Minibinder design against a nucleotidyltransferase from unclassified Desulfobacteraceae

The starting design was a 66-residue minibinder that rested its first strand, the following loop and its helix against a largely helical surface of this nucleotidyltransferase. All structures and binding outcomes here were predicted by computation, and none came from an assay.

Target sequence (possibly a single domain of the protein): MKRFLQKNREKILQLAYKHGASDVRVFDNPNPDHQNQIGFLVNLDQGRTLLDQGGLLMDLQELLNCEVYVFTEKGLKDDYRKRILKQAVVL

Starting design: MKKTKLTDPDGDLSADIIREDDGTVTIEIYDKNGNVVKRQTYNSDKPDDREYLFQAAAMMEALLAQ

Predicted starting complex, target first:
Amino acid sequence: MKRFLQKNREKILQLAYKHGASDVRVFDNPNPDHQNQIGFLVNLDQGRTLLDQGGLLMDLQELLNCEVYVFTEKGLKDDYRKRILKQAVVL
Amino acid sequence: MKKTKLTDPDGDLSADIIREDDGTVTIEIYDKNGNVVKRQTYNSDKPDDREYLFQAAAMMEALLAQ
């Protein structure tokens, strides 16, 4: 887990809670064609929508000043699911 | 060029929000096979793409409700 993620851990978790996201995990380079990216893997509370997921994405990009992706496990493509789940670290 | 990606939680649709250097923003929505099912382009004087990401989310939800 990158050092700046540790510095922002409480703020990241507060943003996740704001949007109904829990079980926050992080992983690097969610898209191998792009660099300097952070992936967040979350569980969304029942009733939360793409607006919540998108809002969390944008809040995290603003906080961290880098490209951010937000996924649920079901939203991960089968090609990458095992690798990402193995790499992902609980925040 | 700057690209943001939003994937629906069930993986049925995904969207790219693409900002070009000239300030145009394109939303492209793909089905699970990679086919573009919707595309819209906007001119923007804002540096932040939050509104376009919310627009893309709304477009995806409308398509999923069909």

Binder Leu6, Pro9, Ala57, Met60 and Glu61 surrounded target Leu50, while binder Leu53 and Phe54 covered target Leu51, Gly54, Gly55 and Met58. The backbone of the strand and loop hydrogen-bonded to target Gln53, Thr72 and Gly75. Salt bridges joined binder Asp10 to target Lys74, and binder Arg50 to target Asp59 and Glu62.

Variant 1. T7V replaced Thr7 in the binder's first strand, which lay against target Phe71 and Gly75 and hydrogen-bonded through its backbone to target Gln53. The prediction on the target was a probable improvement, and T7V entered the baseline. Valine kept the same contacts. It has nearly the shape of threonine, with a methyl in place of the hydroxyl, which likely suited the nonpolar ring of Phe71.

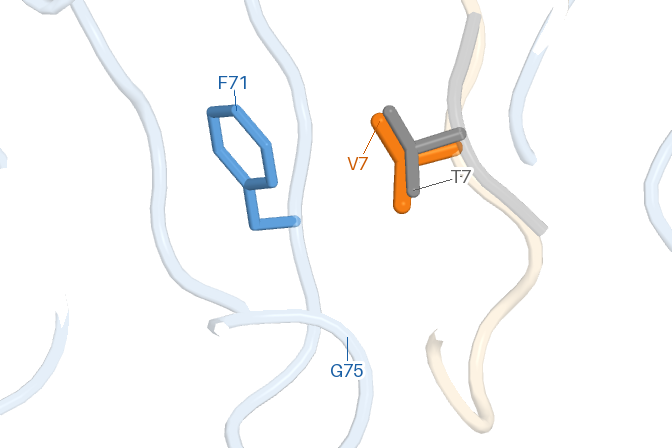
T7V beside target Phe71 and Gly75, with the old side chain in gray, the new one in orange and target residues in blue. These views use one predicted model apiece and draw its polar contacts as dashes; a bond that most other predictions lack is treated as absent in the text.

Variant 2. P9A changed the binder's loop proline, which touched target Leu44 and Leu50 and made backbone hydrogen bonds to target Thr72 and Gly75. Set against the baseline, it was predicted to match it, and it was not kept. Alanine lost the leucine contacts but retained the hydrogen bonds, suggesting that the backbone mattered more here than the ring.

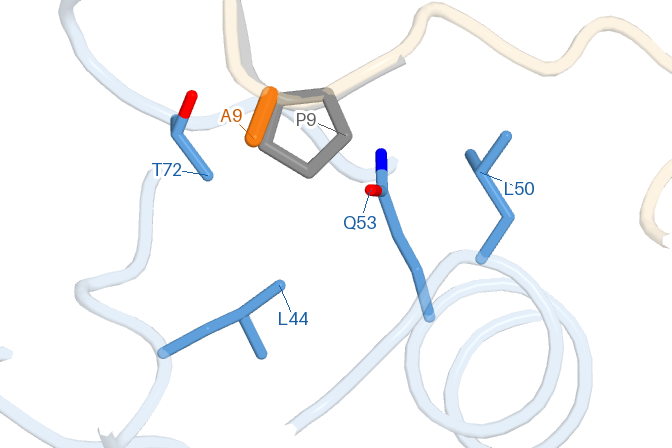
P9A with target Leu44, Leu50, Gln53 and Thr72.

Variant 3. K5T replaced Lys5 of the binder's first strand, which leaned on target Tyr69. The variant showed better predicted binding and became the baseline. Thr5 still touched Tyr69, so the contacts did not explain the gain. Threonine's branched side chain favors strands and may have steadied this one.

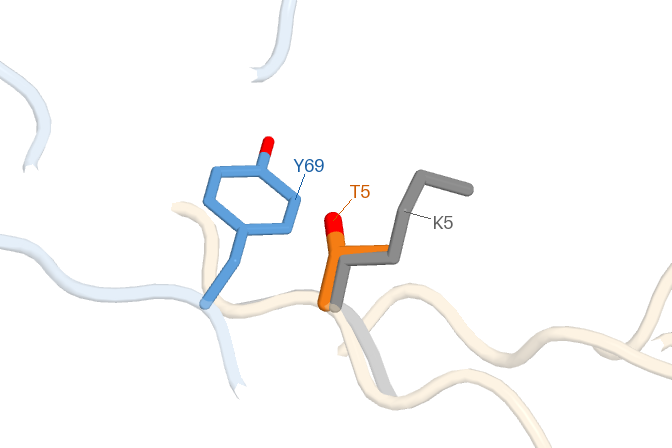
K5T beside target Tyr69.

Variant 4. P9K and A57W changed the binder's loop proline, next to target Leu44 and Leu50, and its helix residue Ala57, also next to Leu50. The computed effect was a probable impairment, and neither was kept. Lys9 added a contact with target Thr49 and a backbone hydrogen bond to Gln53, while Trp57 extended to target Gln53, Gly54 and Leu57. The binder's N-terminus reached target His34, but binder Thr4, Thr5 and Leu6 lost target Leu57, Tyr69 and Leu50, respectively. The added bulk may have displaced the strand, though neither mutation was tested alone.

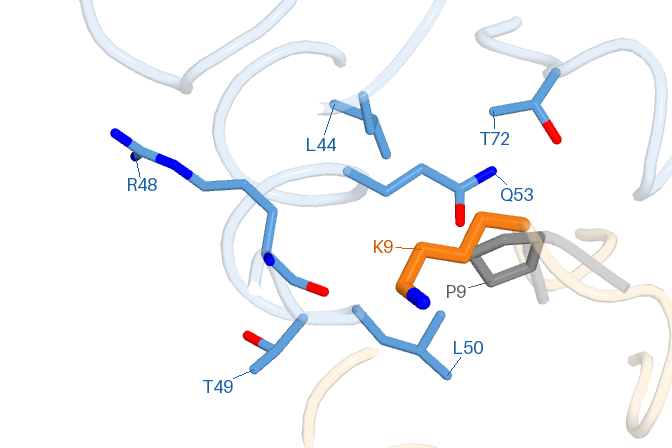
P9K with target Leu44, Arg48, Thr49, Leu50, Gln53 and Thr72.

Variant 5. R50K and E61P both fell in the binder's helix. Arg50 touched target Met58 and paired with Asp59 and Glu62, while Glu61 lay against target Leu50 and hydrogen-bonded to its backbone. The pair was predicted to underperform the baseline by a wide margin and was dropped. The binder could not be placed reliably on the target. Proline may have distorted the helix, and lysine may have been unable to span the acids as arginine did.

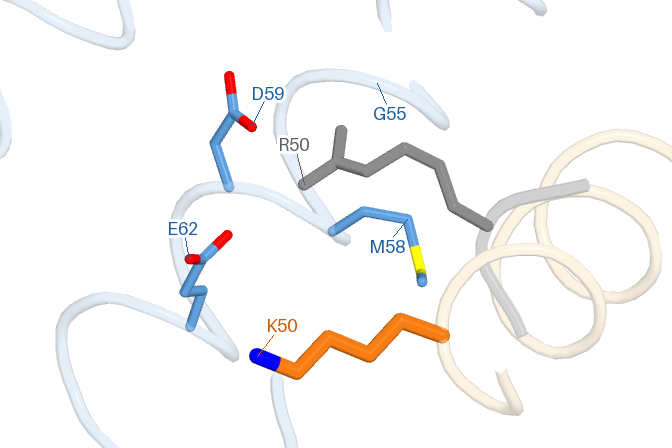
R50K with target Gly55, Met58, Asp59 and Glu62.

Variant 6. D8P and E61G replaced binder Asp8 in the loop and Glu61 in the helix, both in contact with target Leu50. The variant showed far poorer predicted binding and was set aside. No dependable bound arrangement emerged. Glycine cannot supply glutamate's side-chain hydrogen bond and tends to loosen helices, while proline restricts a loop's shape, so either could have been responsible.

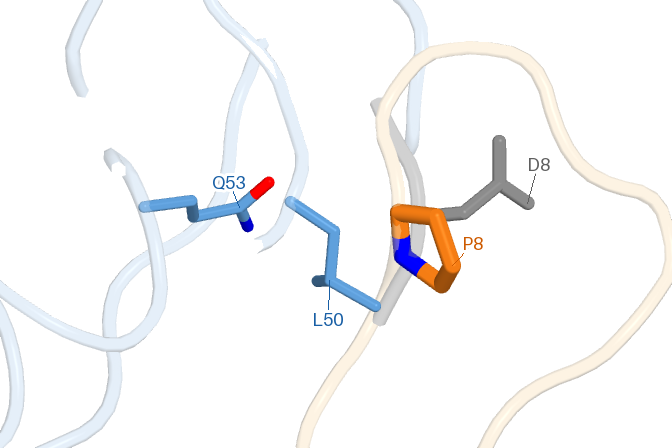
D8P near target Leu50 and Gln53.

Variant 7. L6V shortened Leu6 of the binder's first strand, which touched target Leu50 and Gln53. On the target, this was modelled as a probable large impairment, so leucine stayed. The binder's position became too uncertain to assign contacts. Although also hydrophobic, valine is shorter and branches nearer the backbone, and it may have fitted poorly against the target or within the binder itself.

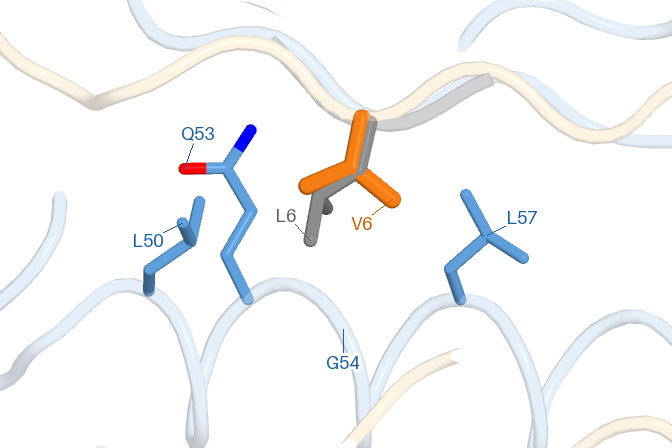
L6V with target Leu50, Gln53, Gly54 and Leu57.

Variant 8. Y30R and L53V changed Tyr30 in the binder's third strand, which had no consistent target contact, and Leu53 in its helix, which covered target Gly54 and Met58. Together they were predicted to outperform the baseline, and both were carried forward. Arg30 stayed off the interface, Val53 kept leucine's partners, and binder Leu6 now reached target Gly54. The smaller valine may have let the surfaces settle closer, but its effect could not be separated from that of Arg30.

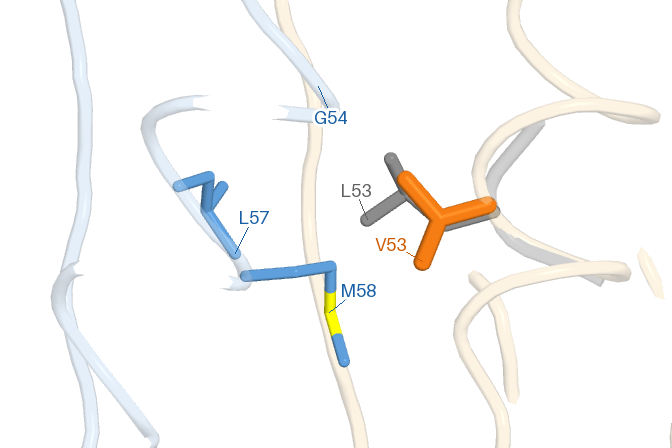
L53V with target Gly54, Leu57 and Met58.

Variant 9. Y52M replaced Tyr52, a binder helix residue that made no lasting contact with the target. The variant showed essentially unchanged predicted binding and was not adopted. Methionine did not engage the target either, which probably explained the indifference.

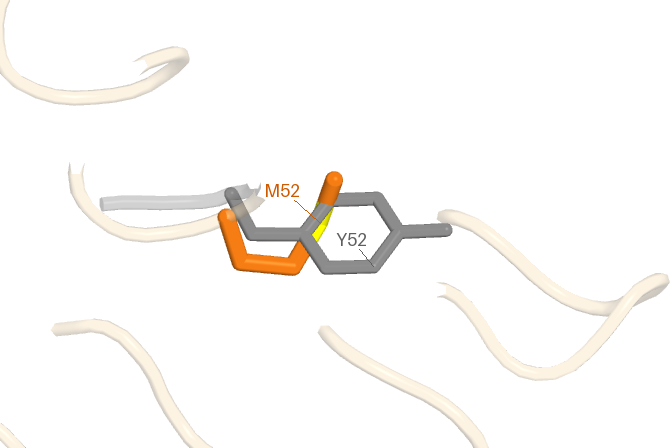
Y52M, with no target residue near enough to be drawn.

Variant 10. R50N replaced the binder arginine that lay along target Met58 and formed salt bridges with target Asp59 and Glu62. The prediction was a probable severe impairment, and arginine was retained. Asn50 still touched Met58, but the salt bridges were gone. As a lone mutation, it pointed to a need for a long, positively charged side chain opposite this acidic patch.

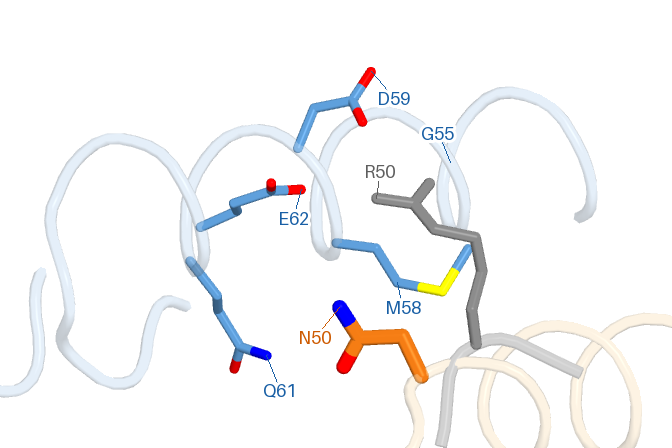
R50N with target Gly55, Met58, Asp59, Gln61 and Glu62.

Variant 11. G11A added a methyl to binder Gly11, a loop residue that only grazed target Lys74 and Gly75. It was predicted to underperform the baseline and was discarded. Ala11 made fuller contact with Gly75, which did not account for the decline. The loop may have needed a backbone conformation that glycine adopts more easily.

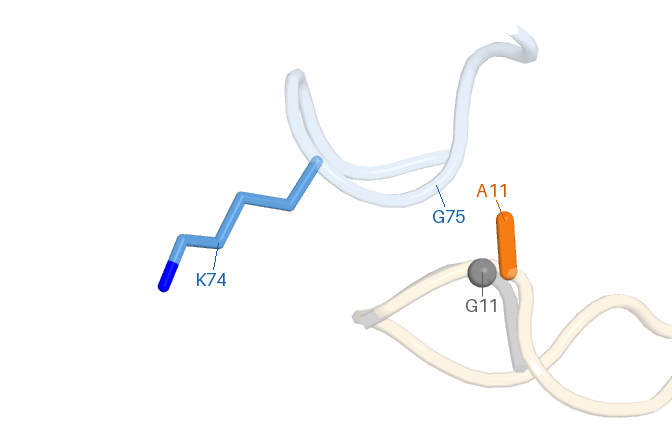
G11A near target Lys74 and Gly75.

Variant 12. V7A and E61R changed binder Val7, against target Phe71 and Gly75, and binder Glu61, hydrogen-bonded to the backbone of target Leu50. The variant showed far poorer computed binding, and the baseline stood. Ala7 kept Phe71 and its backbone bond to target Gln53 but lost Gly75. Arg61 touched target Thr49, Leu50 and Leu51 without making the hydrogen bond, and binder Asp8 lost Leu50. Thinner packing in the strand and the missing acceptor in the helix could each have contributed.

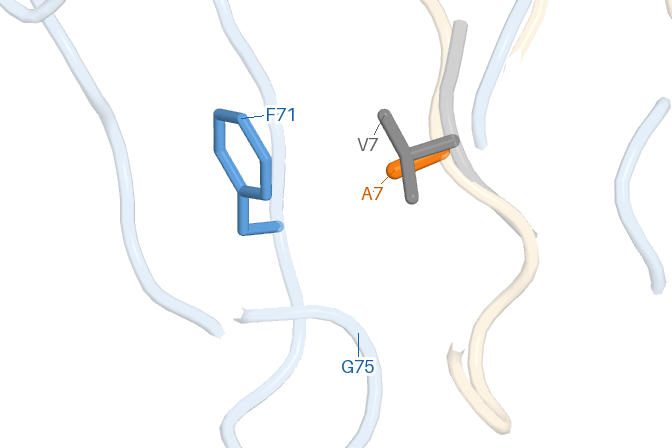
V7A beside target Phe71 and Gly75.

Variant 13. F54D and E61M replaced two binder helix residues, Phe54 over target Leu51 and Gly55, and Glu61 at target Leu50. The modelled result was a probable major impairment, and both were rejected. No reliable complex was obtained. Aspartate would have put a charge on a nonpolar patch, and methionine lacks glutamate's carboxylate, so both were plausible causes.

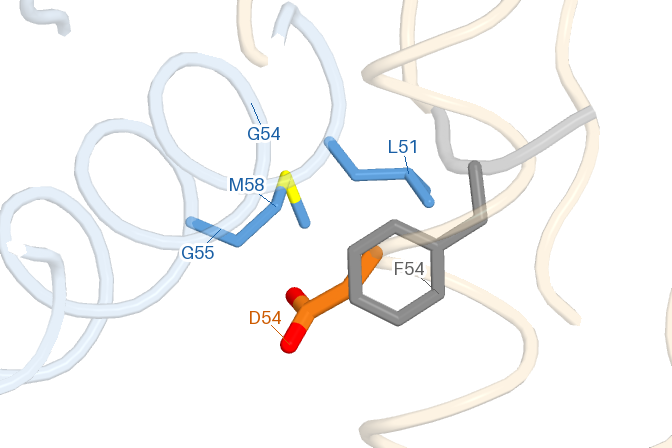
F54D with target Leu51, Gly54, Gly55 and Met58.

Variant 14. P9A and D10E changed neighbors in the binder's loop. Pro9 touched target Leu50 and hydrogen-bonded to Thr72 and Gly75, while Asp10 paired with target Lys74. The combination was predicted to outperform the baseline and replaced it. Ala9 kept the backbone bonds and nestled against Thr72, and Glu10 kept the salt bridge. Binder Glu61 gained target Thr49, while binder Leu6 lost its target contacts. Since P9A alone had been neutral on an earlier baseline, glutamate's extra reach may have helped, by itself or together with the alanine.

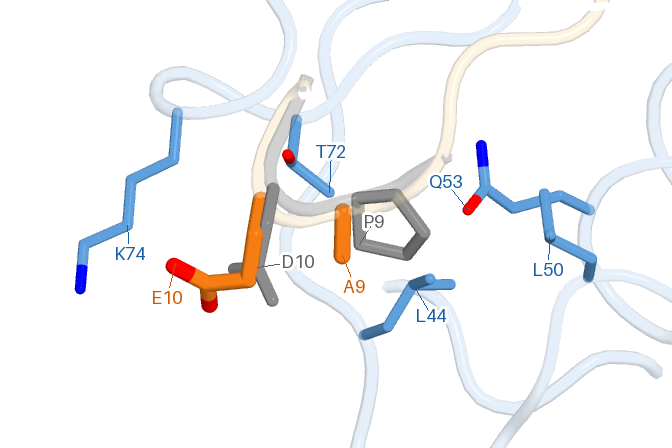
P9A and D10E with target Leu44, Leu50, Gln53, Thr72 and Lys74.

Variant 15. S14E replaced Ser14 in the binder's second strand, which had no regular partner on the target. The variant showed about the same predicted binding and was not carried forward. Glu14 formed a salt bridge with target Lys77, but binder Glu10 lost its own with target Lys74. One charge pair was apparently traded for another.

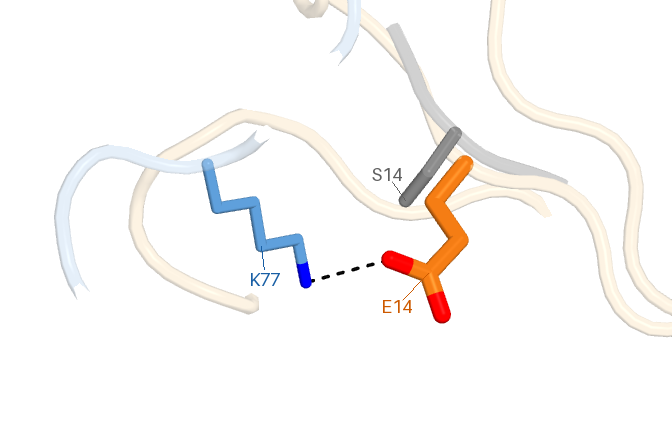
S14E beside target Lys77.

Variant 16. M1P changed the binder's first residue, which had no persistent contact with the target. The prediction was a probable wash, and methionine remained. Proline also stayed clear of the interface, so this terminal position likely had little influence.

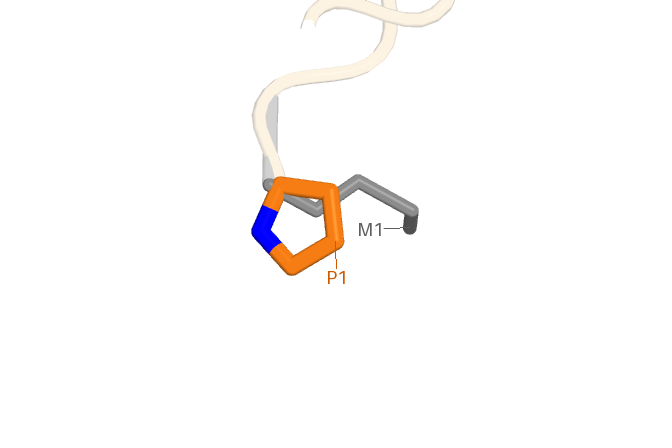
M1P, with no target residue close enough to appear.

Variant 17. A57G and E61S trimmed the binder's helix where Ala57 touched target Leu50 and Leu51, and where Glu61 touched target Thr49 and Leu50 and bonded to the latter's backbone. The pair was predicted to fall far short of the baseline and was dropped. Gly57 and Ser61 only brushed Leu50, and the hydrogen bond disappeared. Binder Leu6 regained target Leu50 and Gln53, apparently too little to offset what the helix had lost.

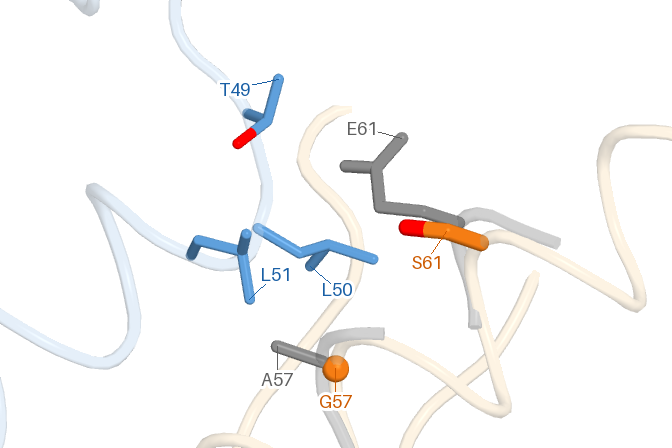
A57G and E61S with target Thr49, Leu50 and Leu51.

The best design overall was variant 14, which carried K5T, T7V, P9A, D10E, Y30R and L53V. Its predicted binding was far better than that of the starting design, and its interface was modelled with confidence.

Final design: MKKTTLVDAEGDLSADIIREDDGTVTIEIRDKNGNVVKRQTYNSDKPDDREYVFQAAAMMEALLAQ

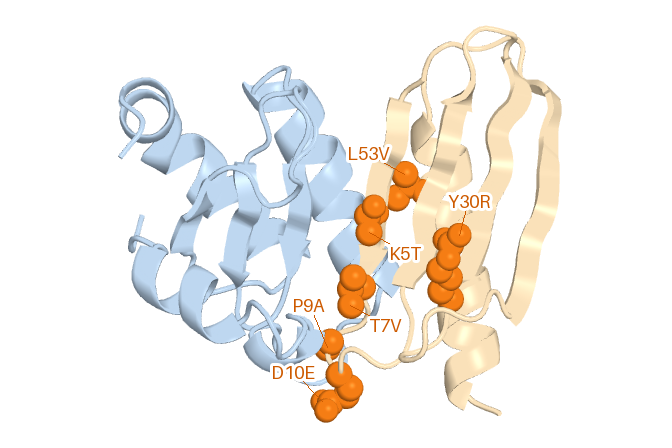
The whole final complex, with the target in pale blue, the binder in pale orange and side chains that differ from the start as orange spheres.

The predictions favored a close nonpolar fit over target Leu50, Leu51, Gly54, Gly55 and Met58, supplied by binder Val53, Phe54, Ala57 and Met60. Two polar anchors flanked it. Binder position 50 favored arginine, reaching target Asp59 and Glu62, and position 61 favored glutamate, accepting a hydrogen bond from the backbone of target Leu50. Every variant that replaced Glu61 fared far worse, though each also carried a second mutation.

In the binder's first strand, the predictions favored threonine at position 5 against target Tyr69, valine at 7 against target Phe71, and leucine over valine at 6, even though Leu6 ended without a steady target contact. The binder's loop did best with the backbone of Ala9 bonded to target Thr72 and Gly75, glutamate at 10 facing target Lys74, and glycine at 11.

The clearest changes to avoid in the binder were a short neutral residue at 50, valine at 6 and alanine at 11. Paired mutations also cautioned against alanine at 7, proline at 8, an acid at 54, and either tryptophan or glycine at 57. Added contacts alone did not ensure better predicted binding, particularly when they came at the expense of existing ones.